The target was a bacterial DUF433 domain-containing protein, and the starting design was a 124-residue nanobody. All structures and all gains or losses in binding described here were computed, and none was checked by experiment.

Target sequence: MQKYQGLIVSDPKIMMGKPVIAGTRITVELILEKLAAGETIEQILEAHPRLTREAIQAALAFAADALRSDVVYPINEAAK

Starting nanobody, numbered sequentially along the chain: QVQLVESGGGLVQAGGSLTLSCVASGRSIIYYSMGWFRQAPGKEREFVAAINADDGSTNYADSVKGRFTISRDDAKNTVYLQMNSLKPEETAVYYCAASKSDKGIYDPAKVNYWGQGTQVTVSS

Backbone model:
């Protein structure tokens, strides 16, 4: 299964260009915030009928890829 | 905490137009469903229009459909209500509303934040 191909898009006219789930205004960051707050995937899907489990997985994969592609910070700078 | 401040109300002749604004402060409203309600003297607060957080879709009360338009400007943290072809029956205090729930924006009891209201008076 390809990770987030086609499910994560950026359009400057939508949420100021933040990565969103295609066809929605639901940002990757909102999904991450909900998961970090302890919401289950099932709770998120019920609250957001436009989302699918695949879209939530794509948001997680996008975030992981973004971290992996960033410059590796020395431990002293990561303390910031 | 979100504070909502409406403006743009006033006196207008029947058939006229008016644009209401609702400026939010405290937090960004980009993740909130936003809406407008109104309350005429002696009546219950009633739904007018909403714009959905998840997909940006809009919904209107049947009595205003085709004449009123809700929109949002995320960069200005502001919601607008364009009111055209106003009728005297639309004289009311208009309230900006914000809800974390798309369904909650239609139910006054489930709205999370209310503005103070702005008076709109439509004379015949």
């Amino acid at each position: 299964m390809q990770k987030y191909q086609g499910l994560i898009v950026s359009d400057p006219k939508i949420m100021m260009g933040k990565p969103v789930i295609a066809g929605t205004r639901i940002t990757v960051e909102l999904i991450l915030e909900k998961l970090a707050a302890g919401e289950t995937i099932e709770q998120i899907l019920e609250a957001h009928p436009r989302l699918t489990r695949e879209a939530i997985q794509a948001a997680l994969a996008f975030a992981a890829d973004a971290l992996r592609s960033d410059v590796v910070y020395p431990i002293n700078e990561a303390a910031k | 905490q979100v504070q909502l401040v409406e403006s743009g109300g006033g006196l207008v002749q029947a058939g006229g137009s008016l644009t209401l604004s609702c400026v939010a402060s405290g937090r960004s409203i980009i993740y909130y469903s936003m809406g407008w309600f109104r309350q005429a003297p002696g009546k219950e607060r009633e739904f007018v229009a909403a714009i959905n957080a998840d997909d940006g879709s809009t919904n209107y009360a049947d009595s205003v459909k085709g004449r009123f338009t809700i929109s949002r400007d995320d960069a200005k943290n502001t919601v607008y209500l364009q009111m055209n072809s106003l009728k005297p029956e639309e004289t009311a205090v208009y309230y900006c509303a914000a809800s974390k729930s798309d369904k909650g924006i239609y139910d006054p009891a489930k709205v999370n934040y209310w503005g103070q209201g702005t008076q709109v008076t439509v004379s015949s």

The nanobody sat mainly on target loops. In CDR1, Ile30 and Tyr31 lay against the target's Met15, and Tyr31 also reached Thr27, Glu29 and Leu30. In CDR2, Ala53 and Asp54 hydrogen-bonded through their backbones to the target's Arg25, Asp54 also met Ile26 and His48, and Asp55 paired with Arg50. Framework Asp74 formed a salt bridge with Arg25, which also lay close to the binder's like-charged Arg72.

Each round modified the reference, meaning the best design up to that point.

## Round 1: position 56

G56N, in CDR2, was predicted to strengthen binding and became the reference. Glycine had only grazed the target's Arg25, whereas asparagine lay against it and made a hydrogen bond. A small polar side chain probably helped by giving that arginine another partner.

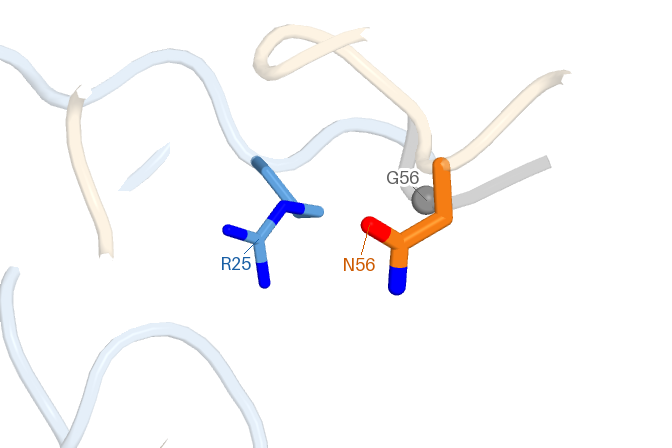
G56N beside Arg25, with the old side chain gray, the new one orange and target residues blue. Each close-up shows one of several predicted models, with close polar atoms joined by dashes; only those that persist from model to model count as bonds in the text.

## Round 2: positions 53 and 102

A53E in CDR2 and D102Q in CDR3 ranked far worse in the prediction and were discarded. Ala53 had bonded through its backbone to the target's Arg25, and Asp102 had brushed Ala47. The variant could not be placed reliably, leaving the cause unresolved.

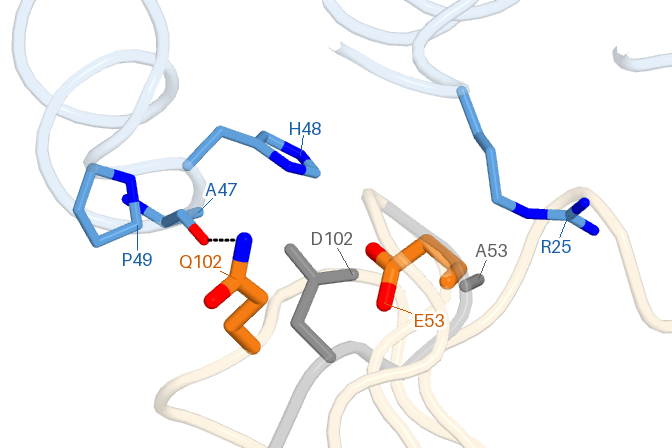
A53E and D102Q with target Arg25, Ala47, His48 and Pro49.

## Round 3: positions 31, 102 and 106

Y31H in CDR1, with D102S and Y106R in CDR3, came out ahead in the prediction, and all were kept. Tyr31 had contacted the target's Met15 and bonded to Glu29; the smaller histidine ring rested on Thr27 and Leu30. Ser102 lightly touched Ala47 and His48, position 106 still had no lasting contact, and the binder's Lys103 gained packing on Ala47. No single replacement could be credited.

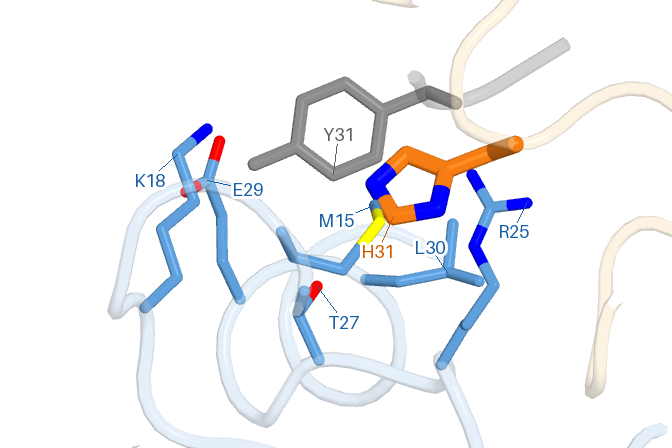
Y31H among target Met15, Thr27, Glu29 and Leu30.

## Round 4: positions 100 and 103

The CDR3 pair K100D and K103N was computed to be favorable and joined the reference. Asp100 just reached the target's Lys34 and His48, where lysine had made no steady contact. Lys103 had packed on Glu46 and Ala47, with a salt bridge to Glu46. Asn103 instead bonded to the backbones of both and lay against Ala47 and Pro49.

The binder's Ser101 also gained packing on Ala47, and Ser102 a backbone hydrogen bond to it. The pair seemingly let the loop settle closer to this helix end.

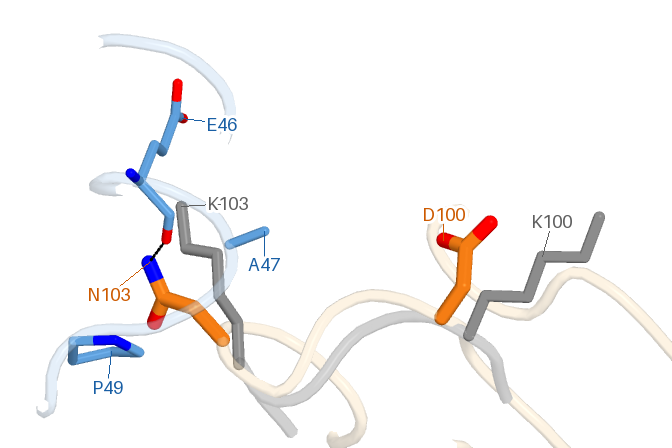
K103N and K100D with target Glu46, Ala47 and Pro49.

## Round 5: positions 30 and 107

With I30D in CDR1 and D107N in CDR3, the modelled interaction got weaker, and neither was retained. Asp30 kept isoleucine's contact with the target's Met15 and backbone bond to Arg25, while position 107 stayed out of steady contact. The binder's His31 gained Met15 and Ser102 bonded to the Ala47 backbone, but Asn103 lost its packing on Ala47. These mixed shifts gave no clear explanation.

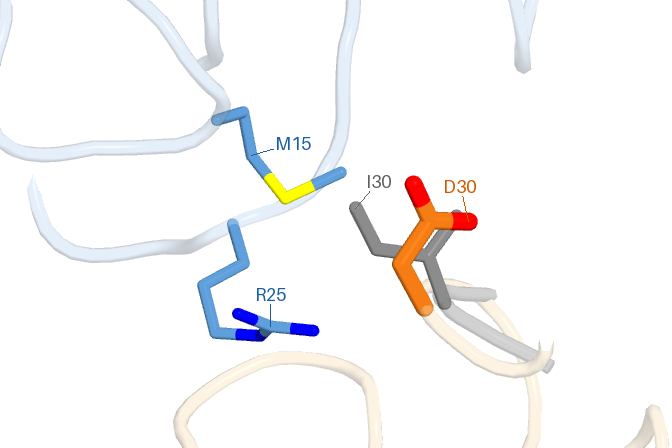
I30D beside target Met15 and Arg25.

## Round 6: positions 54 and 103

D54S in CDR2 and N103T in CDR3 were predicted to weaken binding greatly and were dropped. No dependable pose emerged. Asp54 had bonded to the target's Arg25 and His48, and Asn103 to Glu46 and Ala47, so shortening both may have disturbed two anchors at once.

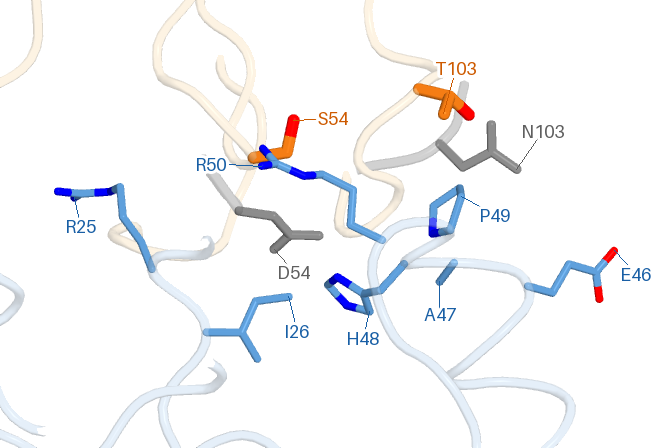
D54S and N103T with target Arg25, Ile26 and Glu46 through Arg50.

## Round 7: positions 31, 55 and 56

H31S in CDR1, with D55N and N56G in CDR2, fell far behind in the prediction, so the reference stood. The variant's placement was uncertain. It gave up the ring on the target's Thr27 and Leu30, the charge paired with Arg50, and the Arg25 partner added in round 1; each loss could have contributed.

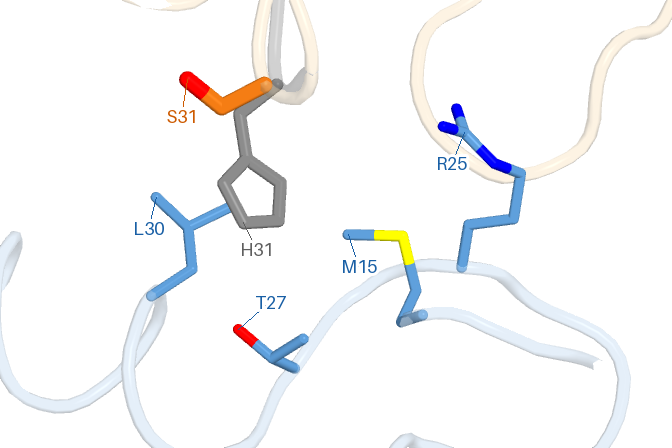
H31S, laid onto the earlier design's pose, with target Met15, Arg25, Thr27 and Leu30.

## Round 8: positions 31, 55 and 102

H31Y, D55P and S102N, one in each CDR, were computed to be strongly unfavorable and were set aside. No convincing complex was found. His31 had rested on the target's Thr27 and Leu30, and Ser102 had bonded to Ala47. Tyrosine had been accommodated in the starting design, making proline a plausible suspect: it removed the charge facing Arg50 and restricted the backbone.

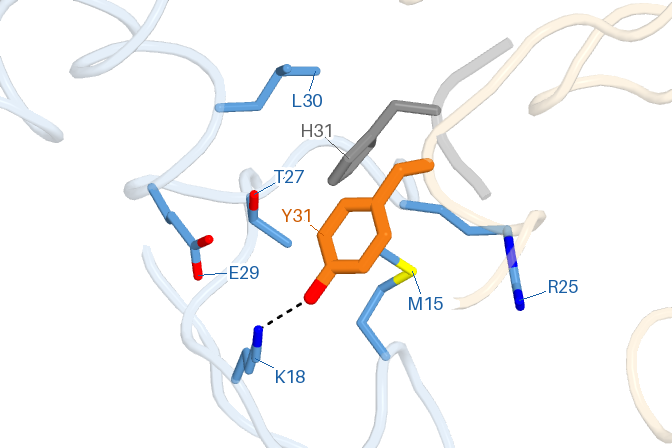
H31Y among target Met15, Thr27, Glu29 and Leu30.

## Round 9: positions 30 and 111

I30D in CDR1 and V111Y in CDR3 ranked better in the prediction and formed the new reference. Asp30 again preserved the contacts with the target's Met15 and Arg25, and neither residue at 111 touched the target steadily. The binder's His31 gained packing on Met15 and a hydrogen bond to Thr27, while Asn103 added a bond to Glu46. The benefit may have been indirect, and I30D's presence in round 5 argued against crediting it alone.

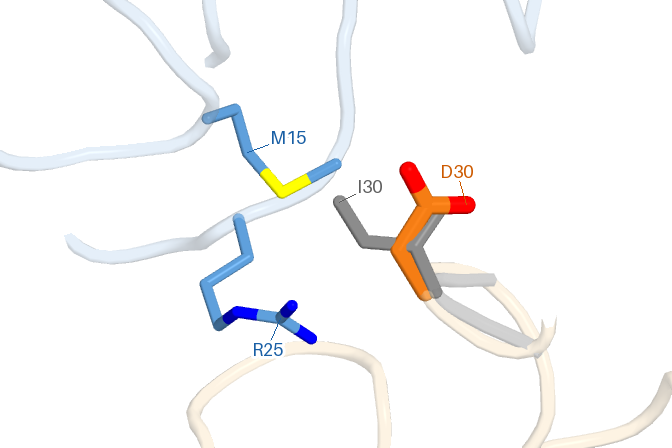
I30D with target Met15 and Arg25.

## Round 10: positions 100 and 101

D100W and S101R, both in CDR3, made the modelled interaction much weaker and were rejected. Tryptophan, like aspartate, only skimmed the target's Lys34 and His48. Arg101 kept serine's contact with Ala47 and added a salt bridge to Glu46. The contacts did not explain the loss, though extra bulk or added positive charge near Lys34 might have mattered.

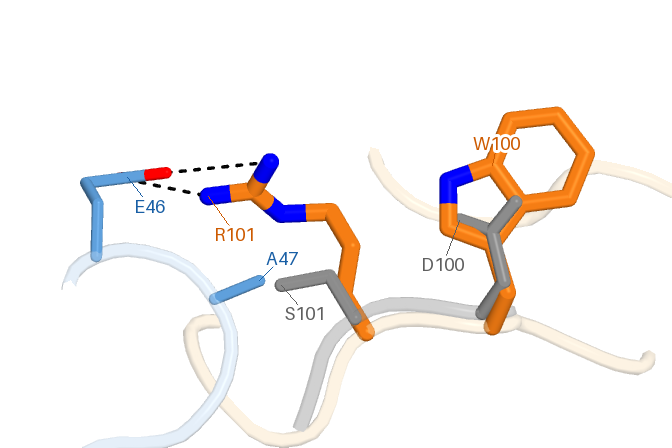
S101R and D100W with target Glu46 and Ala47.

## Round 11: positions 53 and 101

A53Q in CDR2 and S101N in CDR3 came out behind in the prediction and were not kept. Both preserved their contacts, with the target's Arg25 and Ala47 respectively. The binder's Arg27 gained a salt bridge to Glu33, but His31 lost packing on Thr27 and Asn103 lost a bond to Glu46. The larger side chains may have nudged the loops out of place.

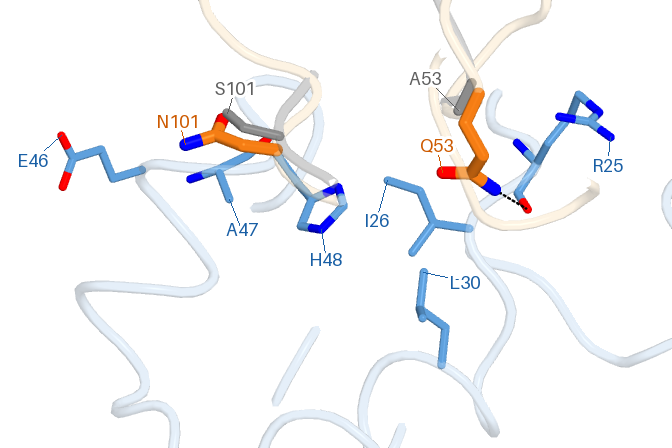
A53Q and S101N with target Arg25, Ile26, Glu46, Ala47 and His48.

## Round 12: positions 54, 55 and 101

A large weakening of binding was predicted for D54S and D55N in CDR2 with S101H in CDR3, and the reference was unchanged. No reliable pose resulted. The replacements removed the carboxylates facing the target's His48 and Arg50 and put a ring where serine had met Ala47, so lost charge and crowding were both possible causes.

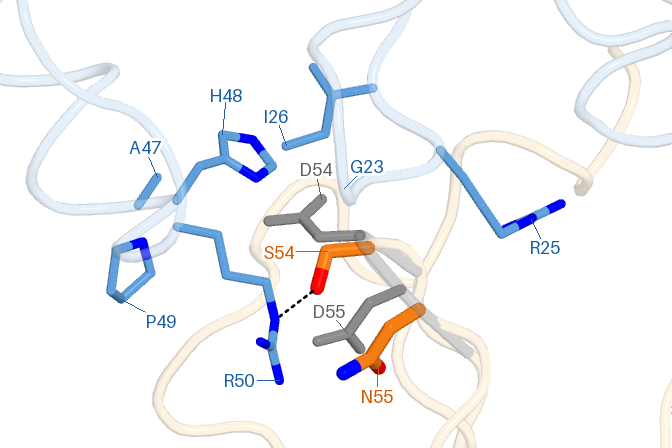
D54S and D55N with target Arg25, Ile26, His48 and Arg50.

## Round 13: positions 54, 55 and 100

D54N and D55M in CDR2, with D100N in CDR3, ranked much worse in the prediction and were abandoned. The binding geometry was again unresolved. Three negative charges disappeared from beside the target's His48, Arg50 and Lys34. Since asparagine nearly matches aspartate in shape, charge was a likely factor, although methionine also changed the shape at 55.

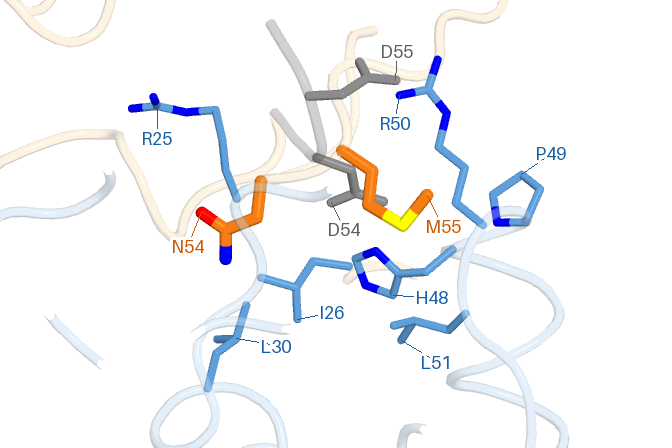
D54N and D55M with target Arg25, Ile26, His48 and Arg50.

## Round 14: position 103

N103W alone, in CDR3, was computed to be highly unfavorable and was discarded. Tryptophan lay against the target's Glu46, Ala47 and Pro49 but lost all of asparagine's hydrogen bonds, and the binder's Ser101 lost its packing on Ala47. This site apparently needed a compact hydrogen-bonding residue more than a broad aromatic surface.

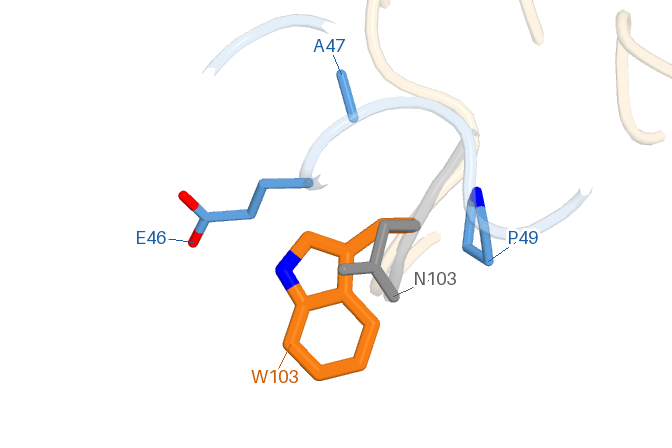
N103W against target Glu46, Ala47 and Pro49.

## Round 15: positions 31 and 102

H31S in CDR1 and S102D in CDR3 were predicted to weaken binding sharply and were not adopted. Serine kept only the target's Leu30, losing histidine's contacts with Met15 and Thr27. Asp102 retained the backbone bond to Ala47 and added a salt bridge to Arg50, which the binder's Asp55 now also packed against, but Asn103 lost a bond to Glu46. The new charge pair apparently could not offset those losses.

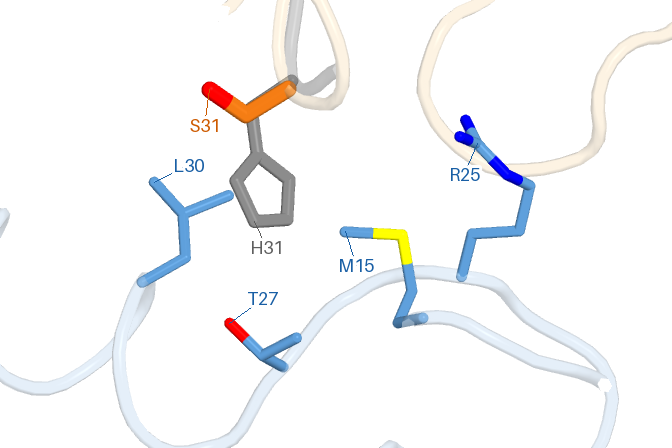
H31S with target Met15, Arg25, Thr27 and Leu30.

## Round 16: position 53

A53D, in CDR2, came out far behind in the prediction and was dropped. Aspartate kept the backbone bond to the target's Arg25 and added a salt bridge, yet the binder's His31 lost its bond to Thr27. The variants carrying glutamate or glutamine here had also fared worse, suggesting little room beyond alanine, whatever the charge.

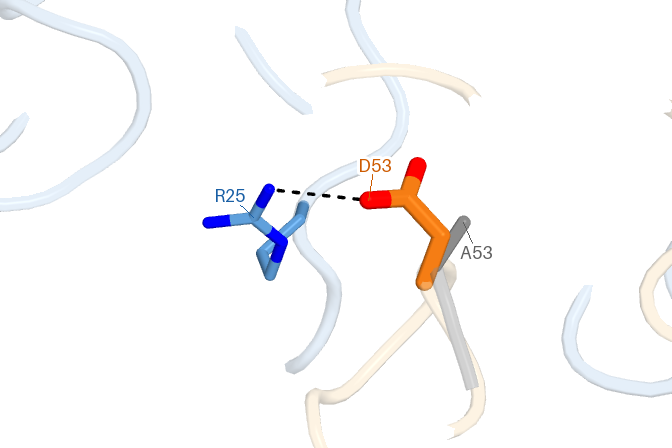
A53D beside target Arg25.

## The resulting design

The best design was the round 9 reference, which ranked far better than the start in the prediction and had a confidently modelled interface. It carried I30D, Y31H, G56N, K100D, D102S, K103N, Y106R and V111Y.

Final sequence: QVQLVESGGGLVQAGGSLTLSCVASGRSIDHYSMGWFRQAPGKEREFVAAINADDNSTNYADSVKGRFTISRDDAKNTVYLQMNSLKPEETAVYYCAASDSSNGIRDPAKYNYWGQGTQVTVSS

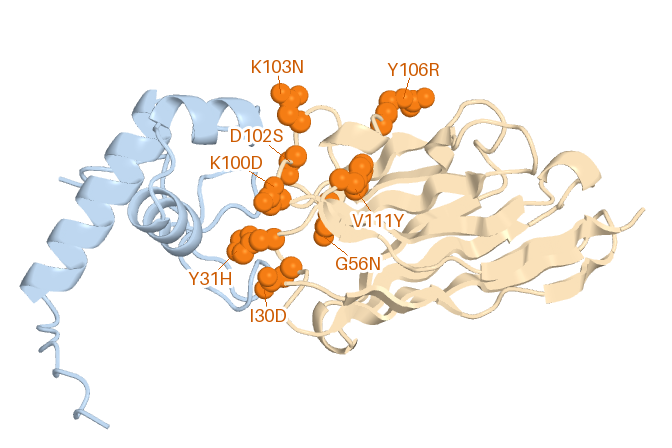
The final complex, with the target pale blue, the binder pale orange and side chains differing from the start as orange spheres.

## What the target favored

The predictions favored a binder that surrounded the target's Arg25 with backbone bonds from positions 30, 53 and 54, packing from Asn56 and a salt bridge from Asp74. Alanine suited position 53. Aspartates were preferred at 54 and 55, facing the target's His48 and Arg50, although neither was replaced alone. At 31, the favored designs had a histidine ring, which ultimately spanned Met15, Thr27 and Leu30.

Along the target's Glu46, Ala47 and Pro49, the models preferred small polar residues: serines at binder positions 101 and 102, and asparagine at 103. They argued against bulk at 100, 101 or 103, enlarging 53, shrinking 31 to serine, or neutralizing the CDR2 aspartates. An added salt bridge was no assurance of better predicted binding, particularly when existing hydrogen bonds were lost.